Q: What surface of the target does the binder cover?

A: The target is an actinomycete AbiEii toxin, a nucleotidyl transferase. The binder, a nanobody, covers a patch of helices, strands and loops that mixes hydrophobic and charged side chains. All structures and outcomes here are computed by structure prediction, not measured.

Q: The target sequence is MERPGELSELQVTVAHLFFGLPEADGFLVAGGAALVASEMIMRPTEDIDLFTSAPTASVSQASRAFISALREVGFEVVVVQDAPTFCRLVVSRAAHETMVDLAVDSPPQQQPTVTVLGPTLAPLELAGRKLLALFGRAEARDFADVFVLADQFGKAALIEEAQRQDPGFDLVVLAQMVGTLGRFDDDEVPLHPQRAAAAIRFFKDWAEELHEA

The starting nanobody, numbered sequentially along its chain, is DVQLVESGGGLVQAGGSLRVSCAASGRTSDTDAMGWFRQAPGKEREFVAAIRLANGVTYYADSVKGRFTISRDSAKNTVYLQMNSLKPEDTAVYYCAALIRHGGYRPPNEGIYDYWGQGTQVTVSS

Predicted starting complex, target first:
């Protein structure tokens, strides 16, 4: 029922193998795994997101080197998608697996940090990207993460960071997307059940506040 | 994989209008955004317009803002670019592109698009 936010041993091992490659230069950890590794959220994540904006980095070269290195040490690797600027892998060994995405992304605006996974996008930038995920797609996990992150950074800081990262960010549209929370059953949002009612009130209040602005 | 097919290009006089279309097929359910880029002879490919599919937010290059409109027909997995008040400098091959990654990425950035069409020629005569 409760799922504490933790990284698996597989995820840490796979990330360390990646960042040991010369081809990993210029990549940063982002997304849910970065949030967990930065101790910003405490839910399990099944994905590792690795992105680069460096002109000398290549998703194709990094993915090929990574796949080869993984298989050499005994991992099974399934290539789900393979495009010039995006690669999606399922990496498994024994009964454990993780998805790994390699992608080109926009340049970071703040100095990267270092986590147990490796070089990682700065905390405020991670939080702002999560608000942009809610704004852009509004999945159940985005609500859960934004609820937790708004407590840490405040709604105003998340909005400011989202605006800095995406000039298309719009508070009227955000209010609309926040209002879609009701399409999920309480158990679909990955929060402790004791927090579900508070999250519903938080987003209801936020949507009302955004409509008045 | 996603396949993108552009259509609707052609020759038009300055001041005229043209609509180009991009039909997407294949694994389209995870597409976050679709966009248009263009490349004139001897120039680098440049951003024109993009739309996020879940929330409808649009993005435009300054050079086309107010003249071009991007729209979508989600039932047909098709995006359109309505080009009005066309100028000779709008002459280019127009490419459709699709972004399949999660939200949080900024659609005007060419480097984040995963799939590209073959392009359709638009020629604006004086």
């Amino acid at each position: 029922m409760e799922r504490p936010g933790e990284l698996s041993e597989l995820q840490v091992t796979v990330a360390h193998l990646f960042f040991g490659l010369p081809e990993a230069d210029g990549f940063l950890v982002a997304g849910g795994a970065a949030l967990v590794a930065s101790e910003m959220i405490m839910r399990p994540t099944e994905d590792i997101d690795l992105f680069t904006s460096a002109p000398t980095a290549s998703v194709s070269q990094a993915s090929r080197a990574f796949i080869s290195a993984l298989r050499e040490v005994g991992f099974e690797v399934v290539v789900v998608q393979d495009a010039p600027t995006f690669c999606r892998l399922v990496v498994s060994r024994a009964a454990h697996e993780t998805m790994v995405d390699l992608a080109v992304d926009s340049p970071p605006q703040q100095q990267p940090t270092v986590t147990v996974l490796g070089p990682t996008l700065a905390p405020l930038e991670l939080a702002g990207r999560k608000l942009l995920a809610l704004f852009g797609r509004a999945e159940a996990r985005d609500f859960a993460d934004v609820f937790v992150l708004a407590d840490q950074f405040g709604k105003a800081a998340l909005i400011e960071e989202a605006q800095r990262q995406d000039p298309g960010f719009d508070l009227v549209v955000l209010a609309q997307m926040v209002g879609t929370l009701g399409r999920f059953d309480d158990d679909e949002v990955p929060l402790h059940p004791q927090r579900a009612a508070a999250a519903i009130r938080f987003f209801k209040d936020w949507a009302e506040e955004l409509h008045e602005a | 994989d996603v396949q993108l097919v552009e259509s609707g290009g052609g020759l038009v006089q300055a001041g005229g209008s043209l609509r180009v279309s991009c039909a997407a097929s294949g694994r389209t359910s995870d597409t976050d955004a679709m966009g248009w880029f263009r490349q004139a002879p001897g120039k680098e490919r440049e951003f024109v317009a993009a739309i996020r599919l879940a929330n409808g937010v649009t993005y435009y290059a300054d050079s086309v803002k107010g003249r071009f409109t991007i729209s979508r027909d989600s039932a047909k997995n098709t995006v359109y670019l309505q080009m009005n008040s066309l100028k000779p400098e709008d002459t280019a091959v127009y490419y459709c592109a699709a972004l399949i990654r999660h939200g949080g990425y900024r659609p005007p950035n060419e480097g984040i698009y995963d799939y590209w069409g073959q392009g359709t020629q638009v020629t604006v005569s004086s």

Binder T31 in CDR1 has no stable contact, and I112 in CDR3 rests on target D105. Would a T31I, I112L variant lose grip?

A: No, its predicted grip stays about the same, so the starting design remains the parent. I31 also finds no partner, while L112 lies against target F86, apparently an even trade.

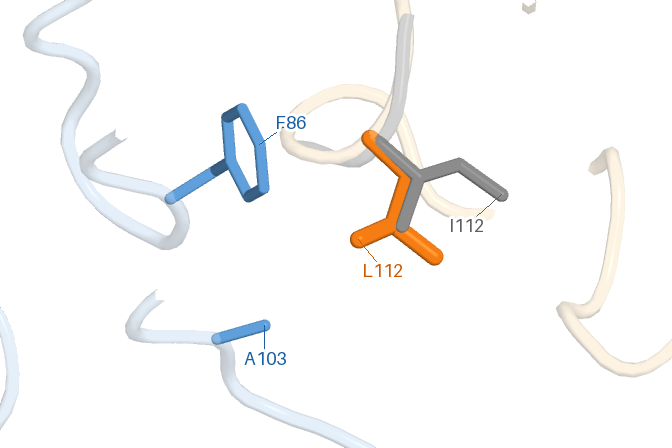
I112L near target F86 and A103, with the old binder overlaid on the new pose; in close-ups, old side chains are gray, new ones orange and target residues blue. Only one of the repeated predictions is pictured each time, with dashes for its possible hydrogen bonds; the text follows the consensus of the predictions, so the two can differ.

Q: Binder D32 in CDR1 grazes target G136. Would D32K be worth keeping?

A: No, predicted binding declines. The lysine only brushes target E139, and the pose shifts, costing contacts with target Q81, F86 and D166. The charge reversal may disturb how the loops sit.

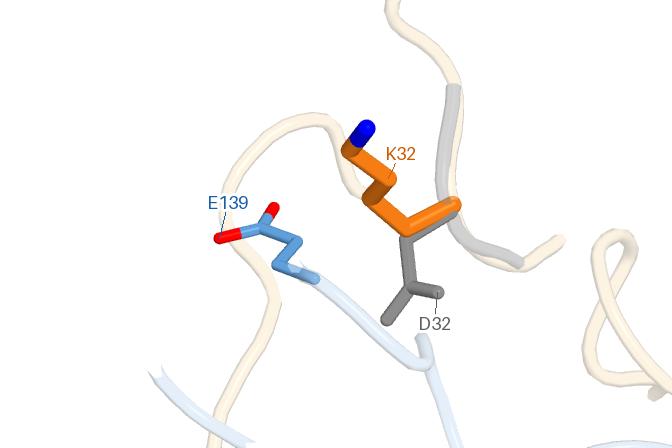
D32K near target E139, with the old binder overlaid on the new pose.

Q: Binder N55 in CDR2 hydrogen-bonds to the backbone of target F135 and touches V173 and M177. In CDR3, I100 meets target F86, and R106 lies along target Q165 to P167. Do N55R, I100Y and R106K together raise, lower or preserve binding?

A: They lower predicted binding. R55 and K106 form salt bridges with target D170 and D105 respectively, but Y100 has no stable contact. The pose shifts, and binder V57 leaves target F135 and V173. The new charge pairs probably cannot repay the lost fit.

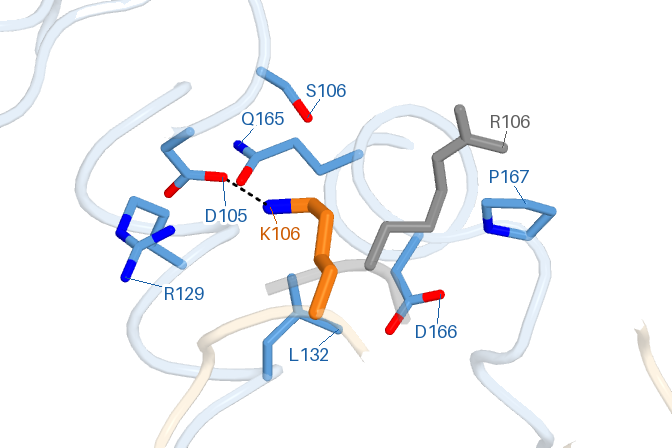
R106K among target D105, R129, Q165 and D166.

Q: Binder D114 in CDR3 sits against target F86. Should I prioritize D114I?

A: Yes, predicted binding rises, and this variant becomes the parent. I114 touches the same ring, and a hydrocarbon side chain likely suits that aromatic surface better than a carboxylate, which is costly to shield from water.

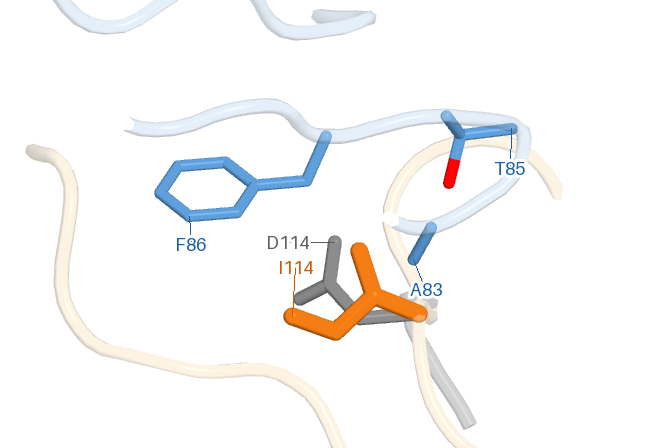
D114I beside target A83, T85 and F86.

Q: In CDR3, binder G104 skims target D105 and R129, while I114 leans on target F86. Would G104A with I114D loosen the grip?

A: Yes, the modelled grip loosens. A104 has no stable contact, and D114 hydrogen-bonds to target T85 instead of covering F86. Binder R101 and Y115 lose their contacts with target R137 and Q81. This fits a hydrophobic preference at 114, though G104A may contribute.

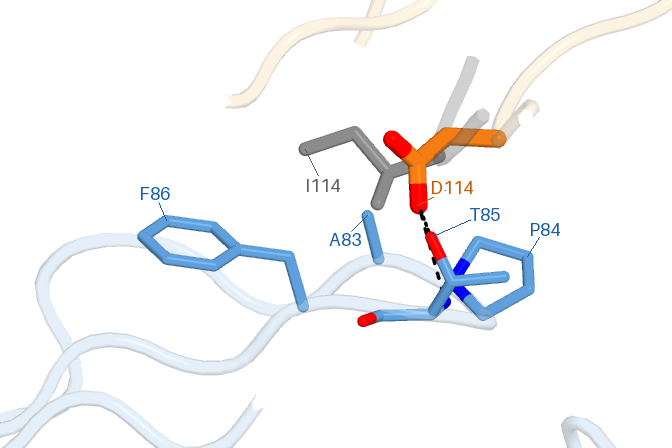
I114D beside target residues A83 to F86.

Q: Binder I100 also rests on target F86. Is I100L worth adopting?

A: Not especially; predicted binding barely changes. Leucine only grazes the ring, while binder Y105 gains a hydrogen bond to the backbone of target R129. Close packing at 100 seems dispensable.

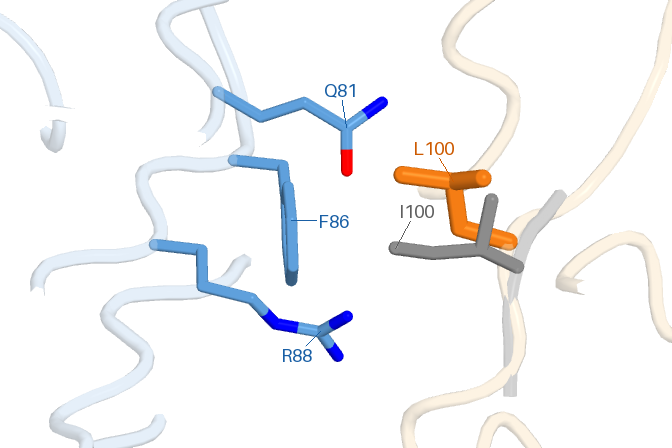
I100L near target Q81, F86 and R88.

Q: Binder N55 bonds to the backbone of target F135, and Y115 in CDR3 hydrogen-bonds to target Q81. What do N55L and Y115Q do to binding?

A: They lower it sharply in the prediction, leaving no reliable pose from which to read contacts. Leucine cannot make asparagine's side-chain hydrogen bond, a plausible cause, but either substitution could be responsible.

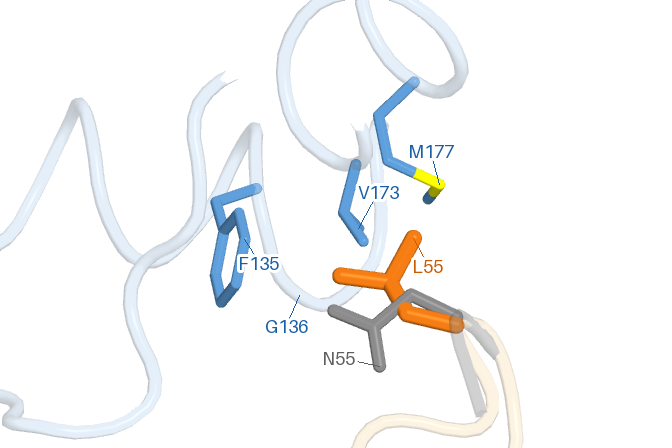
N55L overlaid on the parent's pose, near target F135, G136, V173 and M177.

Q: In CDR3, binder P108 has no stable contact, and I112 now lightly touches target T85, V104 and D105. Should I prioritize P108V with I112V?

A: There is no particular reason to; predicted binding is essentially unchanged. V108 finds no partner and V112 still brushes target V104 and D105, so little seems to be gained or lost.

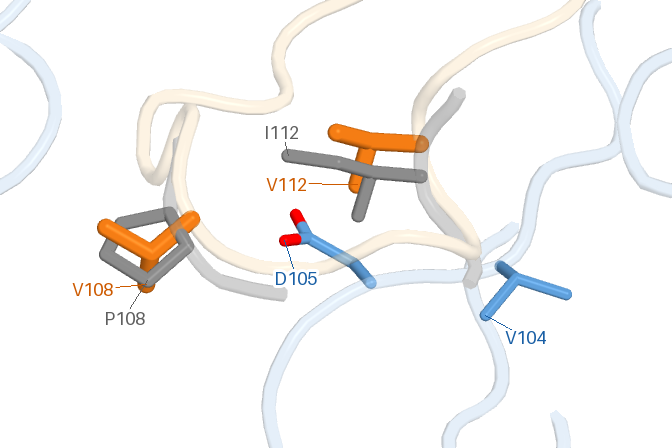
I112V and P108V, with target V104 and D105.

Q: Binder I100 meets target F86, and G111 in CDR3 bonds through its backbone to target T85. Would an I100D, G111F variant lose grip?

A: No, the predicted grip holds about level. D100 forms a salt bridge with target R88. F111 keeps the backbone bond and lays its ring against target T56, T85 and V104. There is evidently room for a ring, though any benefit might be offset by I100D.

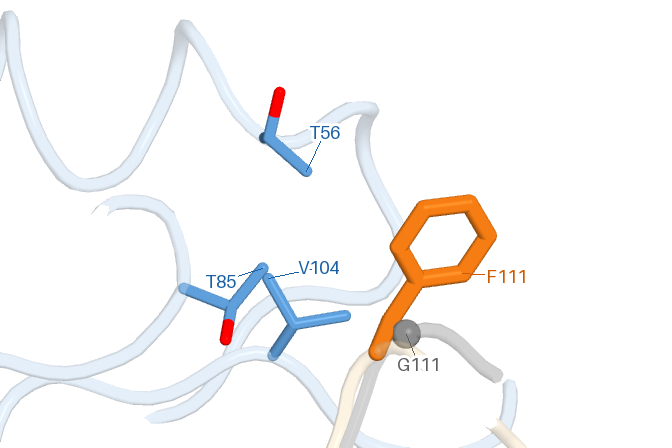
G111F against target T56, T85 and V104.

Q: Binder N55 has its bond to target F135, and Y105 in CDR3 grazes target D105 and D166. Would N55I with Y105N be worth keeping?

A: No, computed binding declines. N105 makes the same faint contacts. I55 fits against target F135, G136, V173 and M177 but lacks the hydrogen bond, and binder V57 slips off F135. Hydrophobic contact may not replace that polar anchor, although N55I is not tested alone.

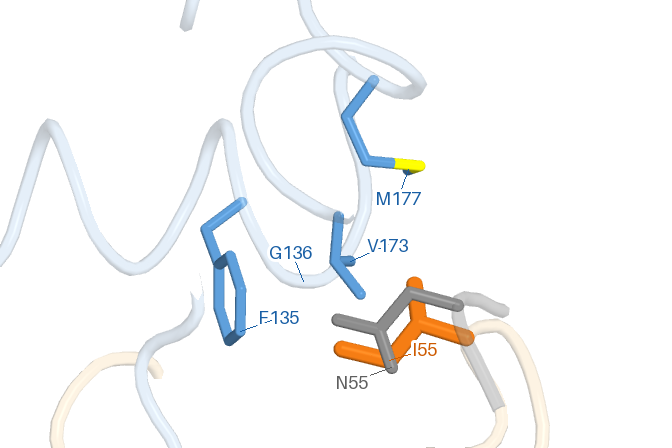
N55I among target F135, G136, V173 and M177.

Q: Binder Y113 in CDR3 only brushes target T85. Does Y113D raise, lower or preserve binding?

A: It is predicted to preserve it. D113 hydrogen-bonds to target T85, and binder E110 to target S106, but binder R52 loses its salt bridge with target D166. The gains and the loss may cancel.

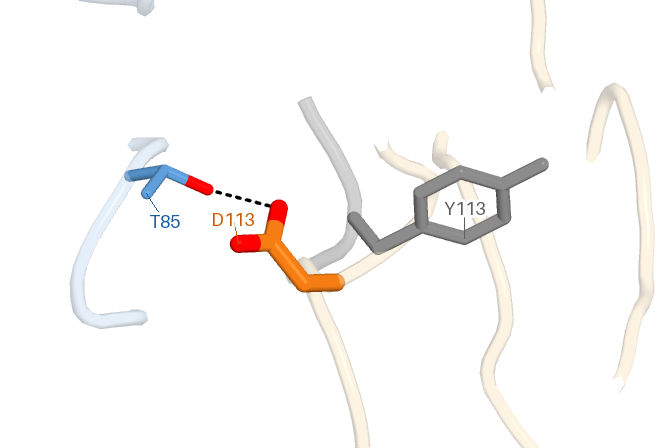
Y113D beside target T85.

Q: In CDR3, binder H102 touches target F86, G104 skims target D105 and R129, and Y115 bonds to target Q81. Should I prioritize H102Q, G104R and Y115H together?

A: No, predicted binding falls. Q102 and H115 keep their predecessors' contacts. R104 pairs with target D105 but also approaches the positive R129. Repulsion or the loss of glycine's flexibility could be the cost, though the effects cannot be separated.

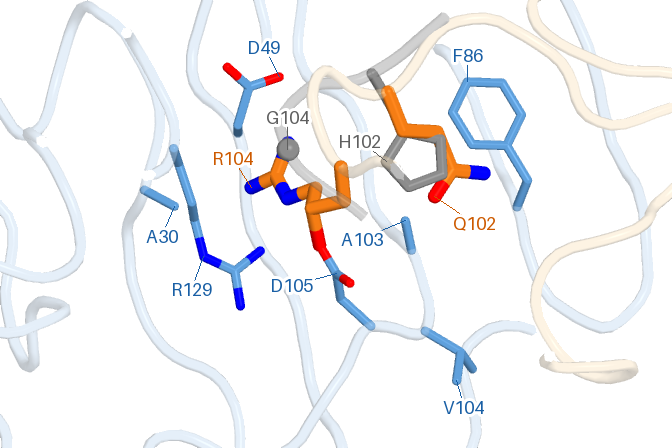
G104R and H102Q near target F86, D105 and R129.

Q: Binder V57 in CDR2 contacts target F135, G168 and V173. Binder R106 now hydrogen-bonds to target S106 and the Q165 backbone, close to R129, and Y113 grazes target T85. Would V57L, R106F and Y113F loosen the grip?

A: Yes, the predicted grip loosens greatly. L57 loses target V173, F106 rests on target D166 without either hydrogen bond, and F113 still grazes T85. Binder R101 also loses target R137 and E139, and H102 loses target F86. A ring probably suits the polar site at 106 poorly, but V57L may share the blame.

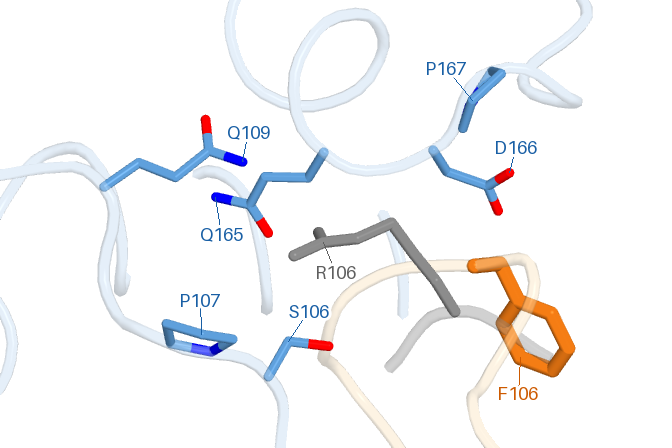
R106F near target S106, Q165, D166 and P167.

Q: Binder Y105 grazes target D105 and D166, R106 bonds to target S106 and Q165, and G111 bonds to target T85. Are Y105S, R106T and G111Y worth adopting?

A: Yes, predicted binding improves, making this the parent. S105 hydrogen-bonds to target D105. T106 keeps the Q165 backbone bond without placing a positive charge beside target R129. Y111 retains its backbone bond and covers target T56, T85 and V104, though binder H102 leaves target F86. Small hydroxyl groups plausibly suit this charged patch, but no single substitution can take the credit.

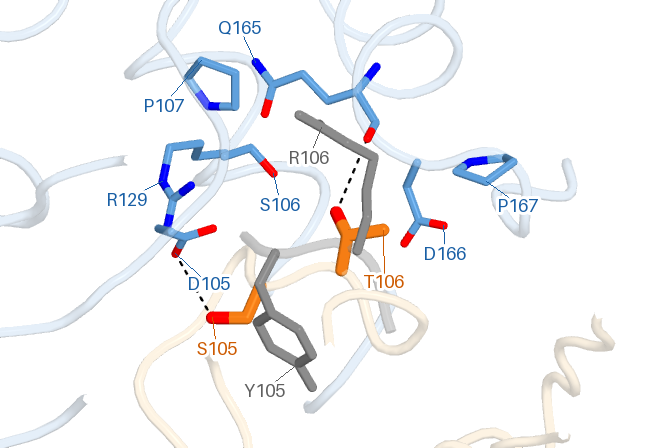
R106T and Y105S among target D105, R129, Q165 and D166.

Q: Binder A54 in CDR2 lightly touches target G136, R137 and M177, while P108 has no stable contact. How do A54I and P108V affect binding?

A: They raise predicted binding, and both are carried forward. I54 lies against target R137, perhaps along its hydrocarbon stem, while V108 has no partner. Binder Y59 gains contact with target P167, and S105 and T106 add hydrogen bonds to target R129 and D166 respectively. A54I is the likelier contributor, since P108V appeared in a neutral variant, but valine could be reshaping CDR3.

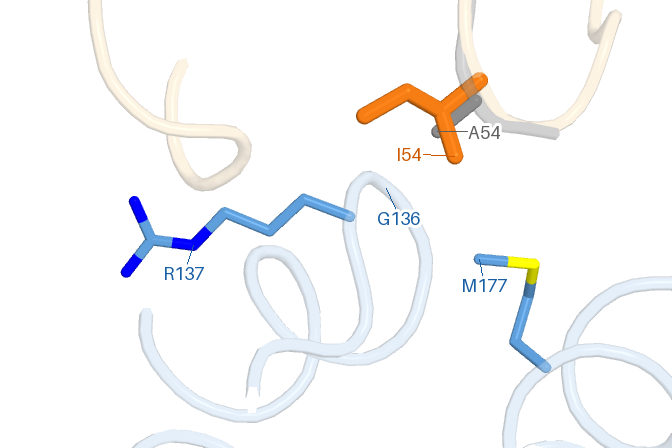
A54I beside target G136, R137 and M177.

Q: Which design is best overall?

A: This last one, carrying A54I, Y105S, R106T, P108V, G111Y and D114I. It has a confidently modelled interface and is predicted to bind far better than the start.

Its sequence is DVQLVESGGGLVQAGGSLRVSCAASGRTSDTDAMGWFRQAPGKEREFVAAIRLINGVTYYADSVKGRFTISRDSAKNTVYLQMNSLKPEDTAVYYCAALIRHGGSTPVNEYIYIYWGQGTQVTVSS

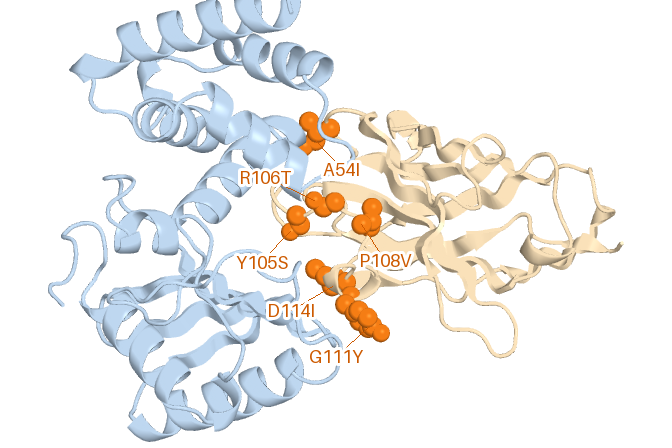
The final complex, with the target pale blue, the binder pale orange and side chains that differ from the start as orange spheres.

Q: What does this target want from a binder?

A: In CDR2, the predictions favor keeping N55 bonded to the backbone of target F135, V57 against target F135 and V173, and R52 and Y59 facing target D166, with a hydrophobic residue at 54 against target R137.

In CDR3, they favor a hydrophobic side chain at 114 on target F86, the clearest single gain. They also support small hydroxyl residues at 105 and 106 for target D105, R129, Q165 and D166, an aromatic at 111 over target T56, T85 and V104, and Y115 bonded to target Q81. Binder positions 100, 112 and 113 look fairly tolerant.

They argue against lysine at binder position 32 and aspartate at 114. On evidence from combined substitutions only, they also disfavor replacing N55 or G104, or placing phenylalanine at 106. An added salt bridge alone is no guarantee of better predicted binding.